# A minibinder against the UPF0102 protein DDZ06_04500

The binder covered a patch made up of one face of a target helix, the loops beside it and the C-terminal tail, a surface that mixed aromatic side chains with charged ones. The target was the UPF0102 protein DDZ06_04500 from Candidatus Uhrbacteria, possibly a single domain of it, and the binder was a helical design of 64 residues. All structures and outcomes here were computed, not measured.

Target sequence: MAKWRQQKGKDGEVYTAEVLKKKGWKILVMGYRTPFGEIDLVCEDQEEIVFVEVKTRTSTEFGYPEEAVTPAKVRHMQKSAHWILQKEQWMDRHWRLDVVAIIIKVPGHYEHHHIFSIDTHGQSW

Starting binder: DREKFLRKIFPKAKSENQLRFLYSIAKEAVEDKEFKDFISEEIKKGKSILSKETLERIKEFLKR

Predicted starting complex, target first:
């Protein structure tokens, strides 16, 4: 049971990475562990560092995109991003947090919804 | 004005992006206990780009 759920999550991350590559993004790291949690994808969109959380779901009719982005999730992502930016010495880079919701319609058939810039507090003046 | 305040607090920041980063981590350290504890340990080890004085100044600024 847990092994199969882990495989679906990994498949969602791989699918997301391929989608982003087709949009011209560079995938820098998959599964970046920090003291505050793991970031599913660390990417570069042009010259911006993008921290991506991938959420896999089986239904779209009962969930709203903004409901997948909770304040607690944003805080966990932000702490992890701060650590990564310092560790990698990317402190001069523009950066943001994104969420990609993967929707499994039937086995092997995925759709996605991309939520851009879920936290602007640390990047806005 | 936030930018003028932050440039006074972080006079050695070399770019606007670096200034924004420093503000972001200082704000997180003020607002989140787990991150505060982590940054406090980094300060004790001499590894942090922040100081206790800087965090106190940011905390005061955020009280609005």
């Amino acid at each position: 049971m847990a092994k199969w759920r882990q495989q679906k999550g990994k498949d969602g991350e791989v699918y997301t990475a391929e989608v982003l590559k087709k949009k011209g993004w560079k995938i820098l790291v998959m599964g970046y562990r920090t003291p505050f949690g793991e970031i599913d994808l660390v990417c570069e969109d042009q010259e911006e560092i993008v921290f991506v959380e991938v959420k896999t779901r089986t239904s779209t009719e009962f969930g709203y995109p903004e409901e997948a982005v909770t304040p607690a999730k944003v805080r966990h992502m932000q702490k992890s991003a701060h650590w990564i930016l310092q560790k990698e010495q990317w402190m001069d880079r523009h950066w943001r947090l994104d969420v990609v919701a993967i929707i499994i319609k039937v086995p092997g058939h995925y759709e996605h919804h991309h939520i851009f810039s879920i936290d602007t507090h640390g990047q806005s003046w | 004005d936030r930018e003028k305040f932050l440039r006074k607090i972080f006079p050695k920041a070399k770019s606007e992006n670096q200034l924004r980063f420093l503000y972001s981590i200082a704000k997180e350290a003020v607002e989140d206990k787990e991150f505060k504890d982590f940054i406090s340990e980094e300060i004790k080890k001499g590894k942090s780009i922040l100081s206790k004085e800087t965090l106190e100044r940011i905390k005061e600024f955020l009280k609005r």

Initially, the binder's first helix and the start of its second enclosed the target's Trp125. The second helix then ran along the target's His82, and the third reached the target's Phe36, Lys79 and Trp83. Each candidate was made by mutating the best binder so far, called the reference, and was compared with it.

## 1. Binder positions 2 and 19

With tyrosine in place of both Arg2 and Leu19, the binder's predicted hold on the target loosened. Both original residues had packed against the target's Trp125, and Arg2 had also hydrogen-bonded to the backbone of its Ser124. The candidate could not be placed reliably. Two new rings may have crowded the tryptophan, though neither was tested alone.

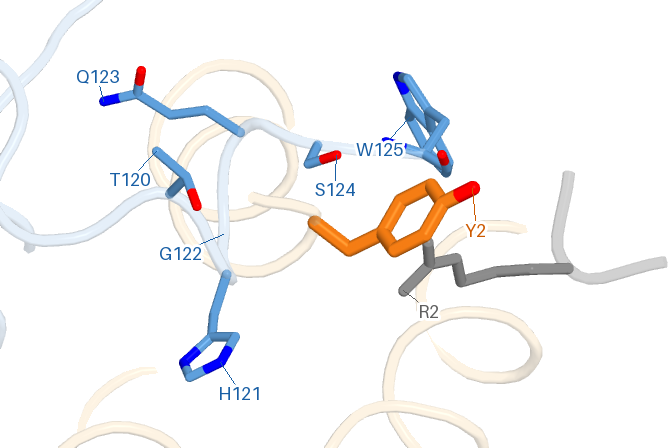
Tyrosine in place of Arg2, overlaid on the earlier pose near the target's Ser124 and Trp125, with the old side chain gray, the new one orange and target residues blue. Here and below, any dashes link polar atoms that lie close in one sampled model; the description keeps to bonds found in a majority of the models.

## 2. Binder position 20

Glycine in place of Arg20 made the modelled binder less sticky toward the target. The arginine, in the second helix, had lain against the target's Trp125, and without it the binding position became uncertain. Glycine offers a ring nothing to lean on and tends to destabilize helices, so either effect could have contributed.

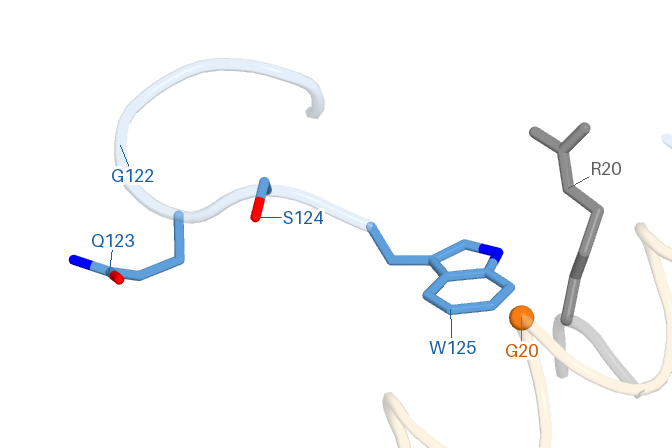
Glycine in place of Arg20, beside the target's Gln123, Ser124 and Trp125.

## 3. Binder positions 25 and 34

With leucine in place of both Ile25 and Glu34, the binder was expected to underperform the reference. Ile25 had touched the target's His82, while Glu34 had met its Phe36 and formed a salt bridge with its Lys79. No dependable pose emerged. Leucine cannot pair with a charge, but the reshaped side chain at 25 may have mattered too.

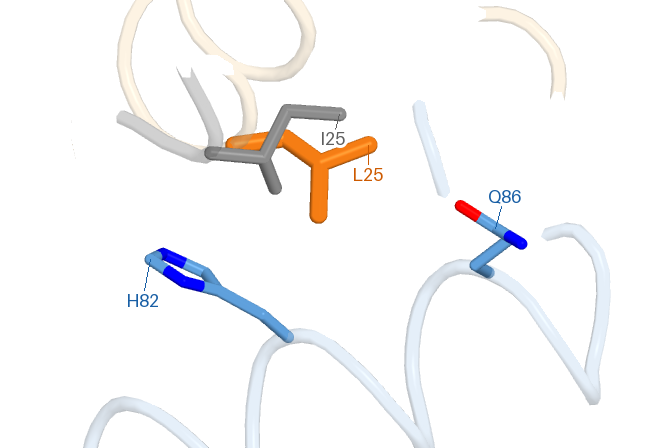
Leucine in place of Ile25, near the target's His82 and Gln86.

## 4. Binder positions 25 and 35

The binder received leucine in place of Ile25 and aspartate in place of Phe35, and predicted binding was impaired. Phe35, in the third helix, had nestled among the target's Phe36, Lys79 and His82. A small, charged side chain would probably fill that space poorly, although the pose was unresolved and the mutation at 25 could share the blame.

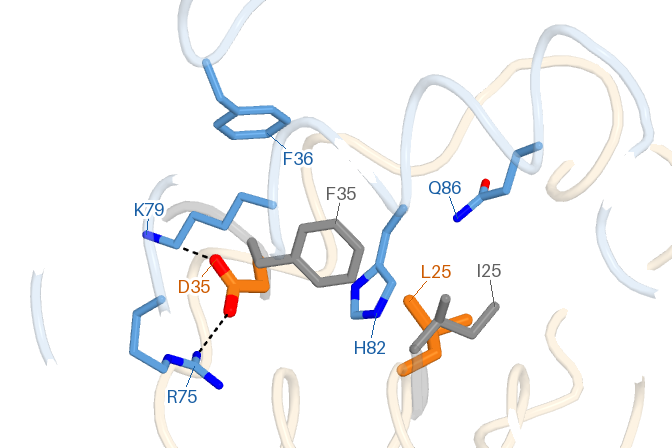
Aspartate in place of Phe35 and leucine in place of Ile25, with the target's Phe36, Lys79 and His82.

## 5. Binder position 16

Computationally, the binder carrying leucine in place of Glu16 bound less favorably than the reference. The glutamate, early in the second helix, had only grazed the target's Trp125, yet the candidate found no convincing pose. So marginal a contact did not explain the loss.

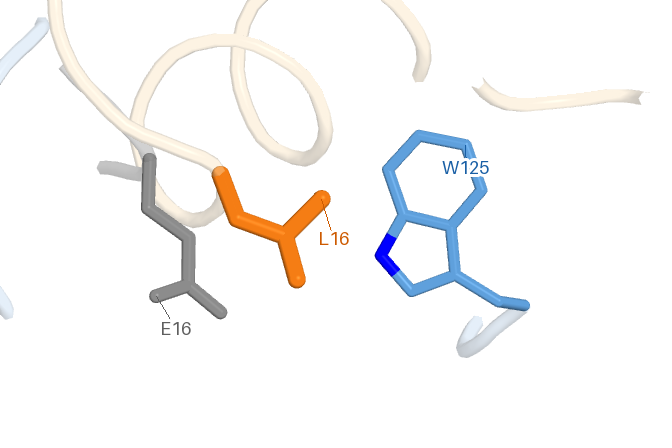
Leucine in place of Glu16, next to the target's Trp125.

## 6. Binder positions 15 and 35

Threonine in place of Ser15 and leucine in place of Phe35 seemed to leave predicted affinity about where it was. The loop serine's hydrogen bond to the target's Asp92 disappeared. Leu35 kept the target's Phe36 and reached its Pro35, but left Lys79 and His82. The binder also sat differently, so the tie did not show that these residues were interchangeable in the original pose. The starting design remained the reference.

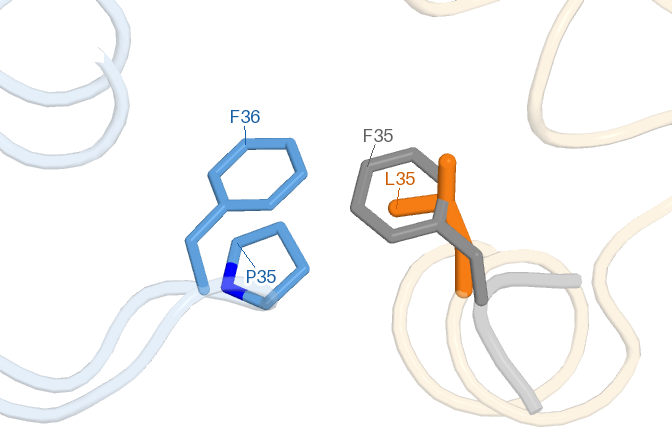
Leucine in place of Phe35, with the old binder overlaid on the new pose by the target's Pro35 and Phe36.

## 7. Binder positions 28 and 46

With methionine in place of Glu28 and phenylalanine in place of Gly46, the predicted hold tightened greatly. Met28 kept the glutamate's contacts with the target's Lys79 and His82 and added its Gln78. Phe46, in the fourth helix, rested on the target's Gln86, where glycine had made no lasting contact.

Elsewhere, the binder's Glu42 and Ile43 settled against the target's Trp83, and its Gln18 against the target's Asp92. The binder's Asn17 let go of the target's His94, and its Ser24 lost a hydrogen bond to the target's His82. Broader nonpolar packing plausibly outweighed those losses, but the credit could not be divided between the mutations. This candidate became the reference.

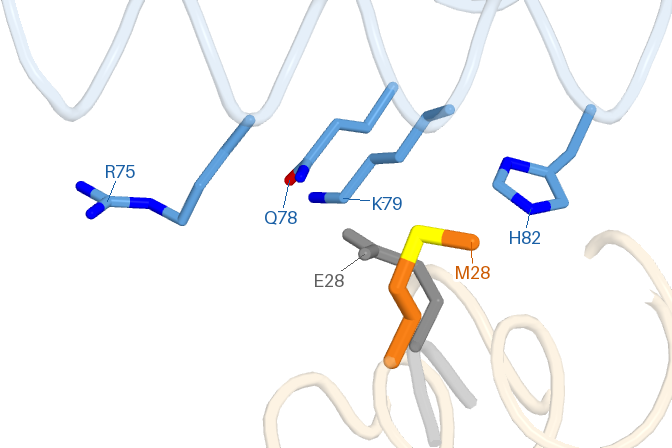
Methionine in place of Glu28, against the target's Gln78, Lys79 and His82.

## 8. Binder position 47

Tyrosine in place of Lys47 rendered the binder much less sticky in the prediction. The lysine, in the fourth helix, had no regular partner on the target, and the candidate could not be positioned with confidence. No lost contact accounted for this.

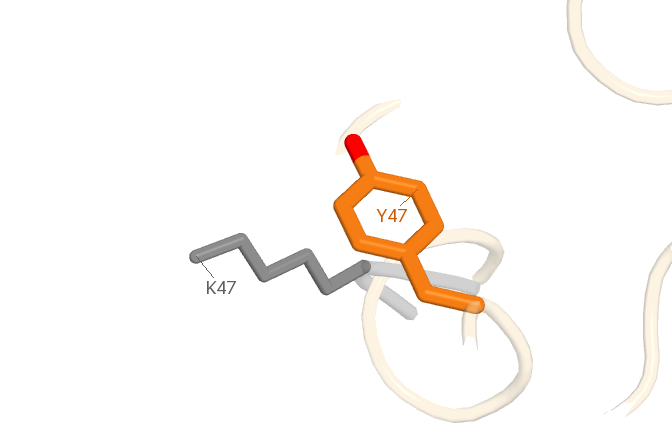
Tyrosine in place of Lys47, overlaid on the earlier pose, with no target residue close enough to draw.

## 9. Binder positions 27 and 40

With leucine in place of Lys27 and asparagine in place of Ser40, the binder was predicted to fall far short of the reference. These positions, in the second and third helices, had not consistently touched the target, yet the pose became unreliable. An effect on the binder's own fold was possible, but the contacts offered no explanation.

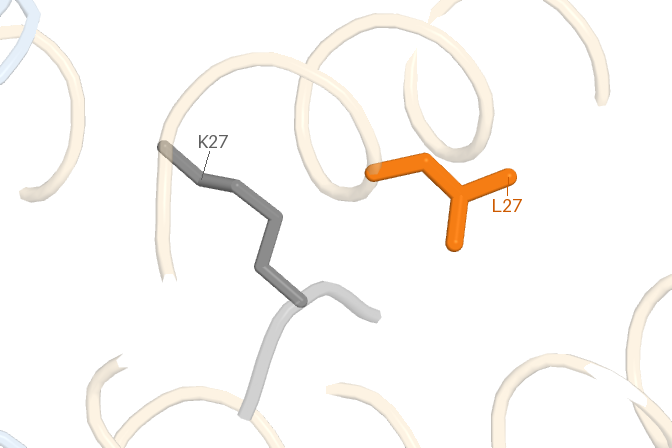
Leucine in place of Lys27, overlaid on the earlier pose, with no target residue within drawing range.

## 10. Binder positions 16 and 24

The mutations were leucine in place of Glu16 and asparagine in place of Ser24, and a large impairment of predicted binding followed. Ser24 had lain against the target's His82, whereas Glu16 had no persistent contact in this reference. No trustworthy pose was found. Leu16 had already fared poorly alone, so the result said little about the asparagine.

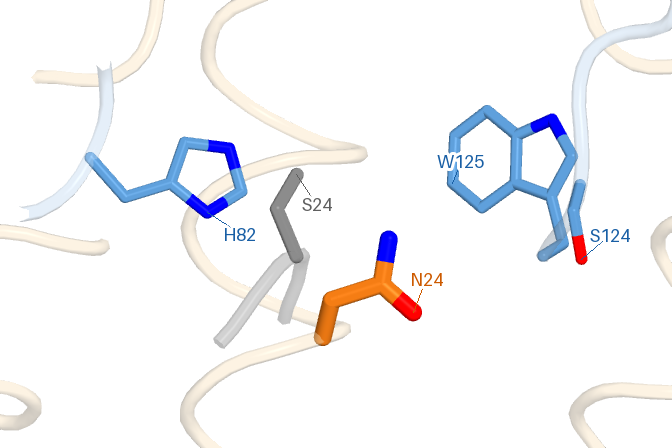
Asparagine in place of Ser24, with the target's His82, Ser124 and Trp125.

## 11. Binder positions 24 and 27

The binder carrying asparagine in place of Ser24 and leucine in place of Lys27 was computed to bind far less favorably than the reference. Of the original pair, only the serine had touched the target, at His82, and the new complex was too uncertain to read. Each mutation had appeared in an earlier unfavorable pair, but neither had been isolated.

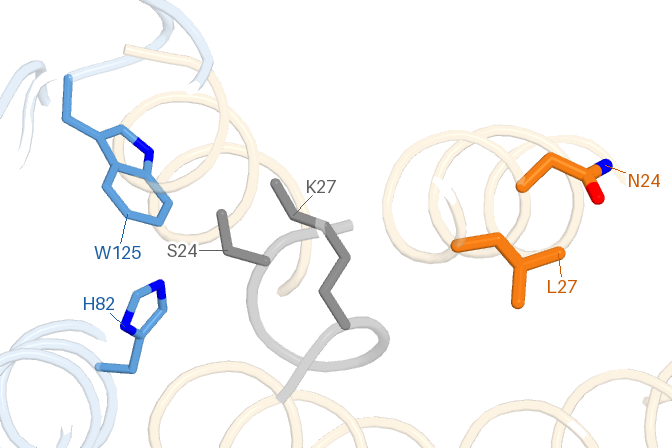
Asparagine in place of Ser24 and leucine in place of Lys27, overlaid on the earlier pose near the target's His82 and Trp125.

## 12. Binder positions 18 and 57

Histidine in place of Gln18 and lysine in place of Arg57 appeared to leave predicted affinity higher. Gln18 had packed against and hydrogen-bonded to the target's Asp92. His18 instead lay against the target's Met91, and the two formed a backbone-to-backbone hydrogen bond, which may have seated the second helix more snugly on that loop. Position 57, in the fifth helix, stayed clear of the target, making histidine the likelier cause, though it was not tested alone. Both mutations were carried into the new reference.

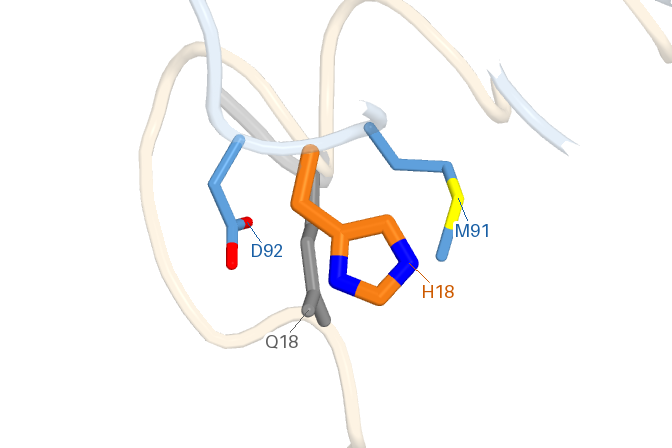
Histidine in place of Gln18, beside the target's Met91 and Asp92.

## 13. Binder positions 24 and 28

With asparagine in place of Ser24 and glutamine in place of Met28, the modelled hold loosened sharply. Both original residues had touched the target's His82, and the methionine had also spanned its Gln78 and Lys79. No clear pose remained. Glutamine is about as long as methionine, but its polar tip may have suited that packing less well.

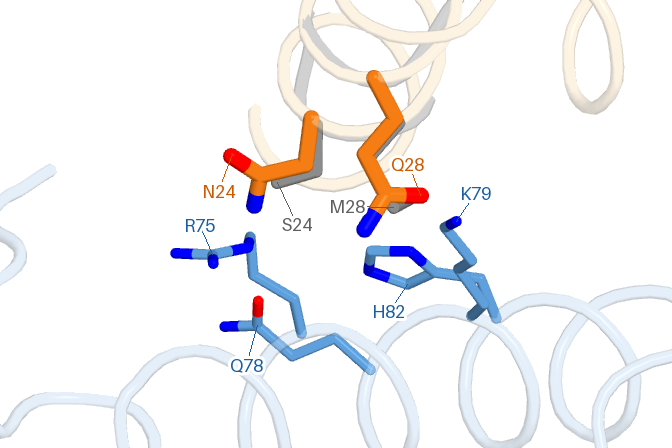
Glutamine in place of Met28 and asparagine in place of Ser24, near the target's Gln78, Lys79 and His82.

## 14. Binder position 47

Tyrosine in place of Lys47, now on the updated reference, made the binder far less sticky by prediction. This time a pose was obtained, and the tyrosine engaged the target no more than the lysine had. The penalty had thus appeared in two backgrounds, still unexplained by contacts.

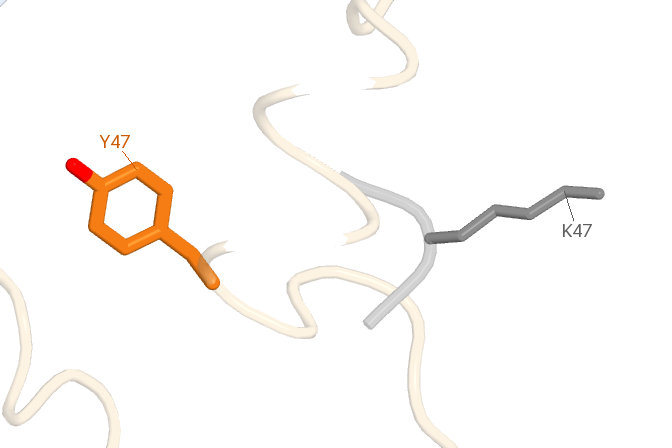
Tyrosine in place of Lys47, with the old binder overlaid on the new pose and no target residue near enough to show.

## 15. Binder positions 6 and 17

With valine in place of Leu6 and tyrosine in place of Asn17, the binder was expected to trail the reference badly. Leu6 had reached the target's Trp125 from the first helix. Asn17 had hydrogen-bonded to the backbone of the target's Asp92 and touched its Arg93. The pose was indeterminate; valine may have been too short, tyrosine too bulky, or both.

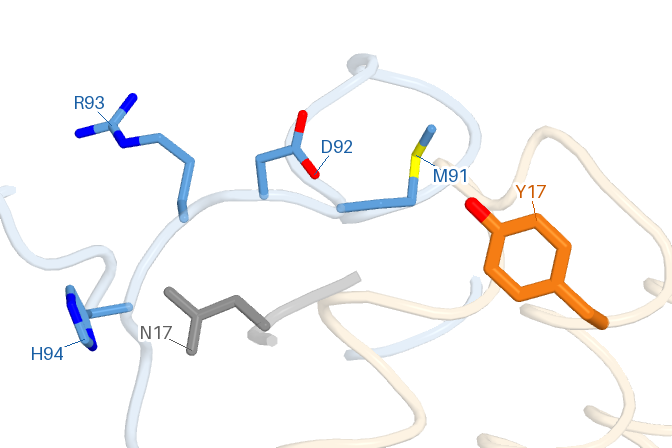
Tyrosine in place of Asn17, overlaid on the earlier pose along the target's Met91, Asp92, Arg93 and His94.

## 16. Binder position 28

The sole change was phenylalanine in place of Met28, and predicted binding was severely impaired. The methionine had fitted against the target's Gln78, Lys79 and His82, whereas this candidate had no well-defined placement. Hydrophobicity alone was apparently insufficient: a flexible chain can probably follow that surface better than a broad, rigid ring.

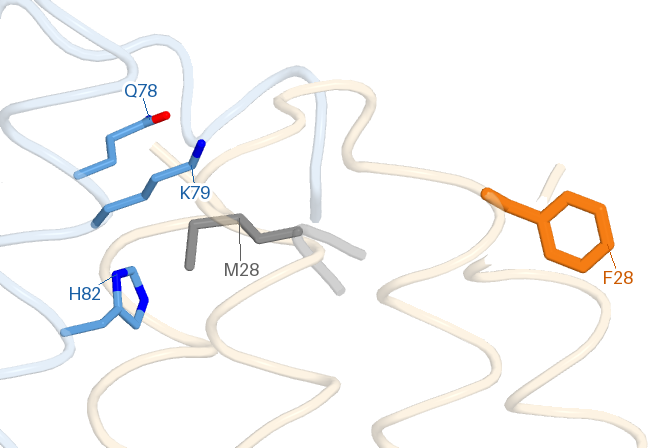
Phenylalanine in place of Met28, overlaid on the earlier pose by the target's Gln78, Lys79 and His82.

## 17. Binder position 24

Computationally, the binder carrying only asparagine in place of Ser24 bound more favorably than the reference. Asn24 kept the packing against the target's His82 and added a hydrogen bond to it, presumably through the amide's longer reach. The binder's Arg20 also gained contact with the target's His121. The mutation was kept.

This implicated Gln28 in the loss of candidate 13, which shared the same background. It also cast suspicion on the leucines in candidates 10 and 11, although those came from an earlier reference.

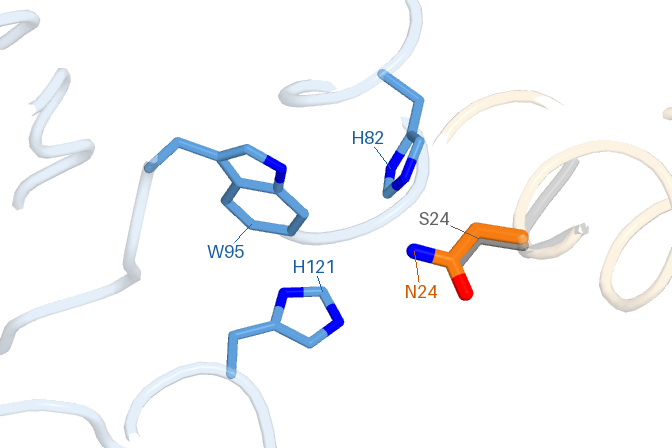
Asparagine in place of Ser24, with the target's His82, Trp95 and His121.

## What the target wants from a binder

Candidate 17 was the best overall, carrying His18, Asn24, Met28, Phe46 and Lys57. Its modelled interface was confident, and its predicted binding was far better than that of the starting design.

Final binder: DREKFLRKIFPKAKSENHLRFLYNIAKMAVEDKEFKDFISEEIKKFKSILSKETLEKIKEFLKR

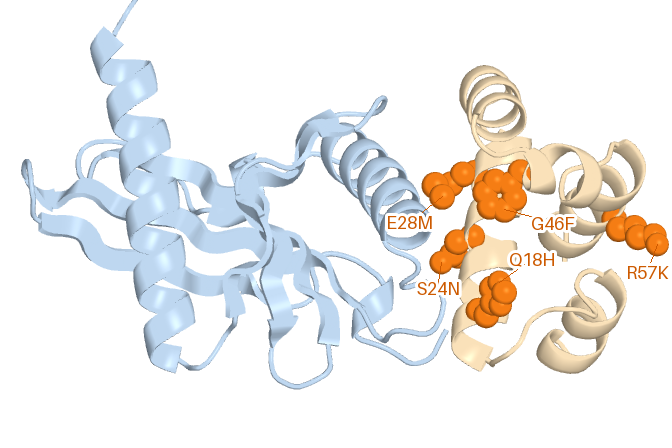
The final complex, with the target pale blue, the binder pale orange and side chains that differ from the start as orange spheres.

Along the target's helix, the predictions favored a flexible, nonpolar methionine at binder position 28, against Gln78, Lys79 and His82, and an asparagine at 24 to hydrogen-bond with that histidine. The binder's Phe21, Ile25, Phe35, Phe38, Ile43 and Phe46 spread hydrophobic cover from the target's Phe36 across Trp83 to Gln86, while the binder's Asp32 paired with the target's Lys79.

At the target's Met91–Arg93 loop, the favored design used compact hydrogen-bonding residues: Ser15, Asn17 and His18. Around the target's Trp125, it kept the long side chains of Arg2 and Arg20, with Leu6, Leu19 and Tyr23 alongside.

The predictions disfavored glycine at binder position 20 and phenylalanine, and probably glutamine, at 28. They also disfavored leucine at 16 and tyrosine at 47, despite little or no contact there. Tyrosines at 2, 17 and 19, aspartate at 35 and the other mutations seen only in unfavorable pairs remained suspect, but were never judged individually.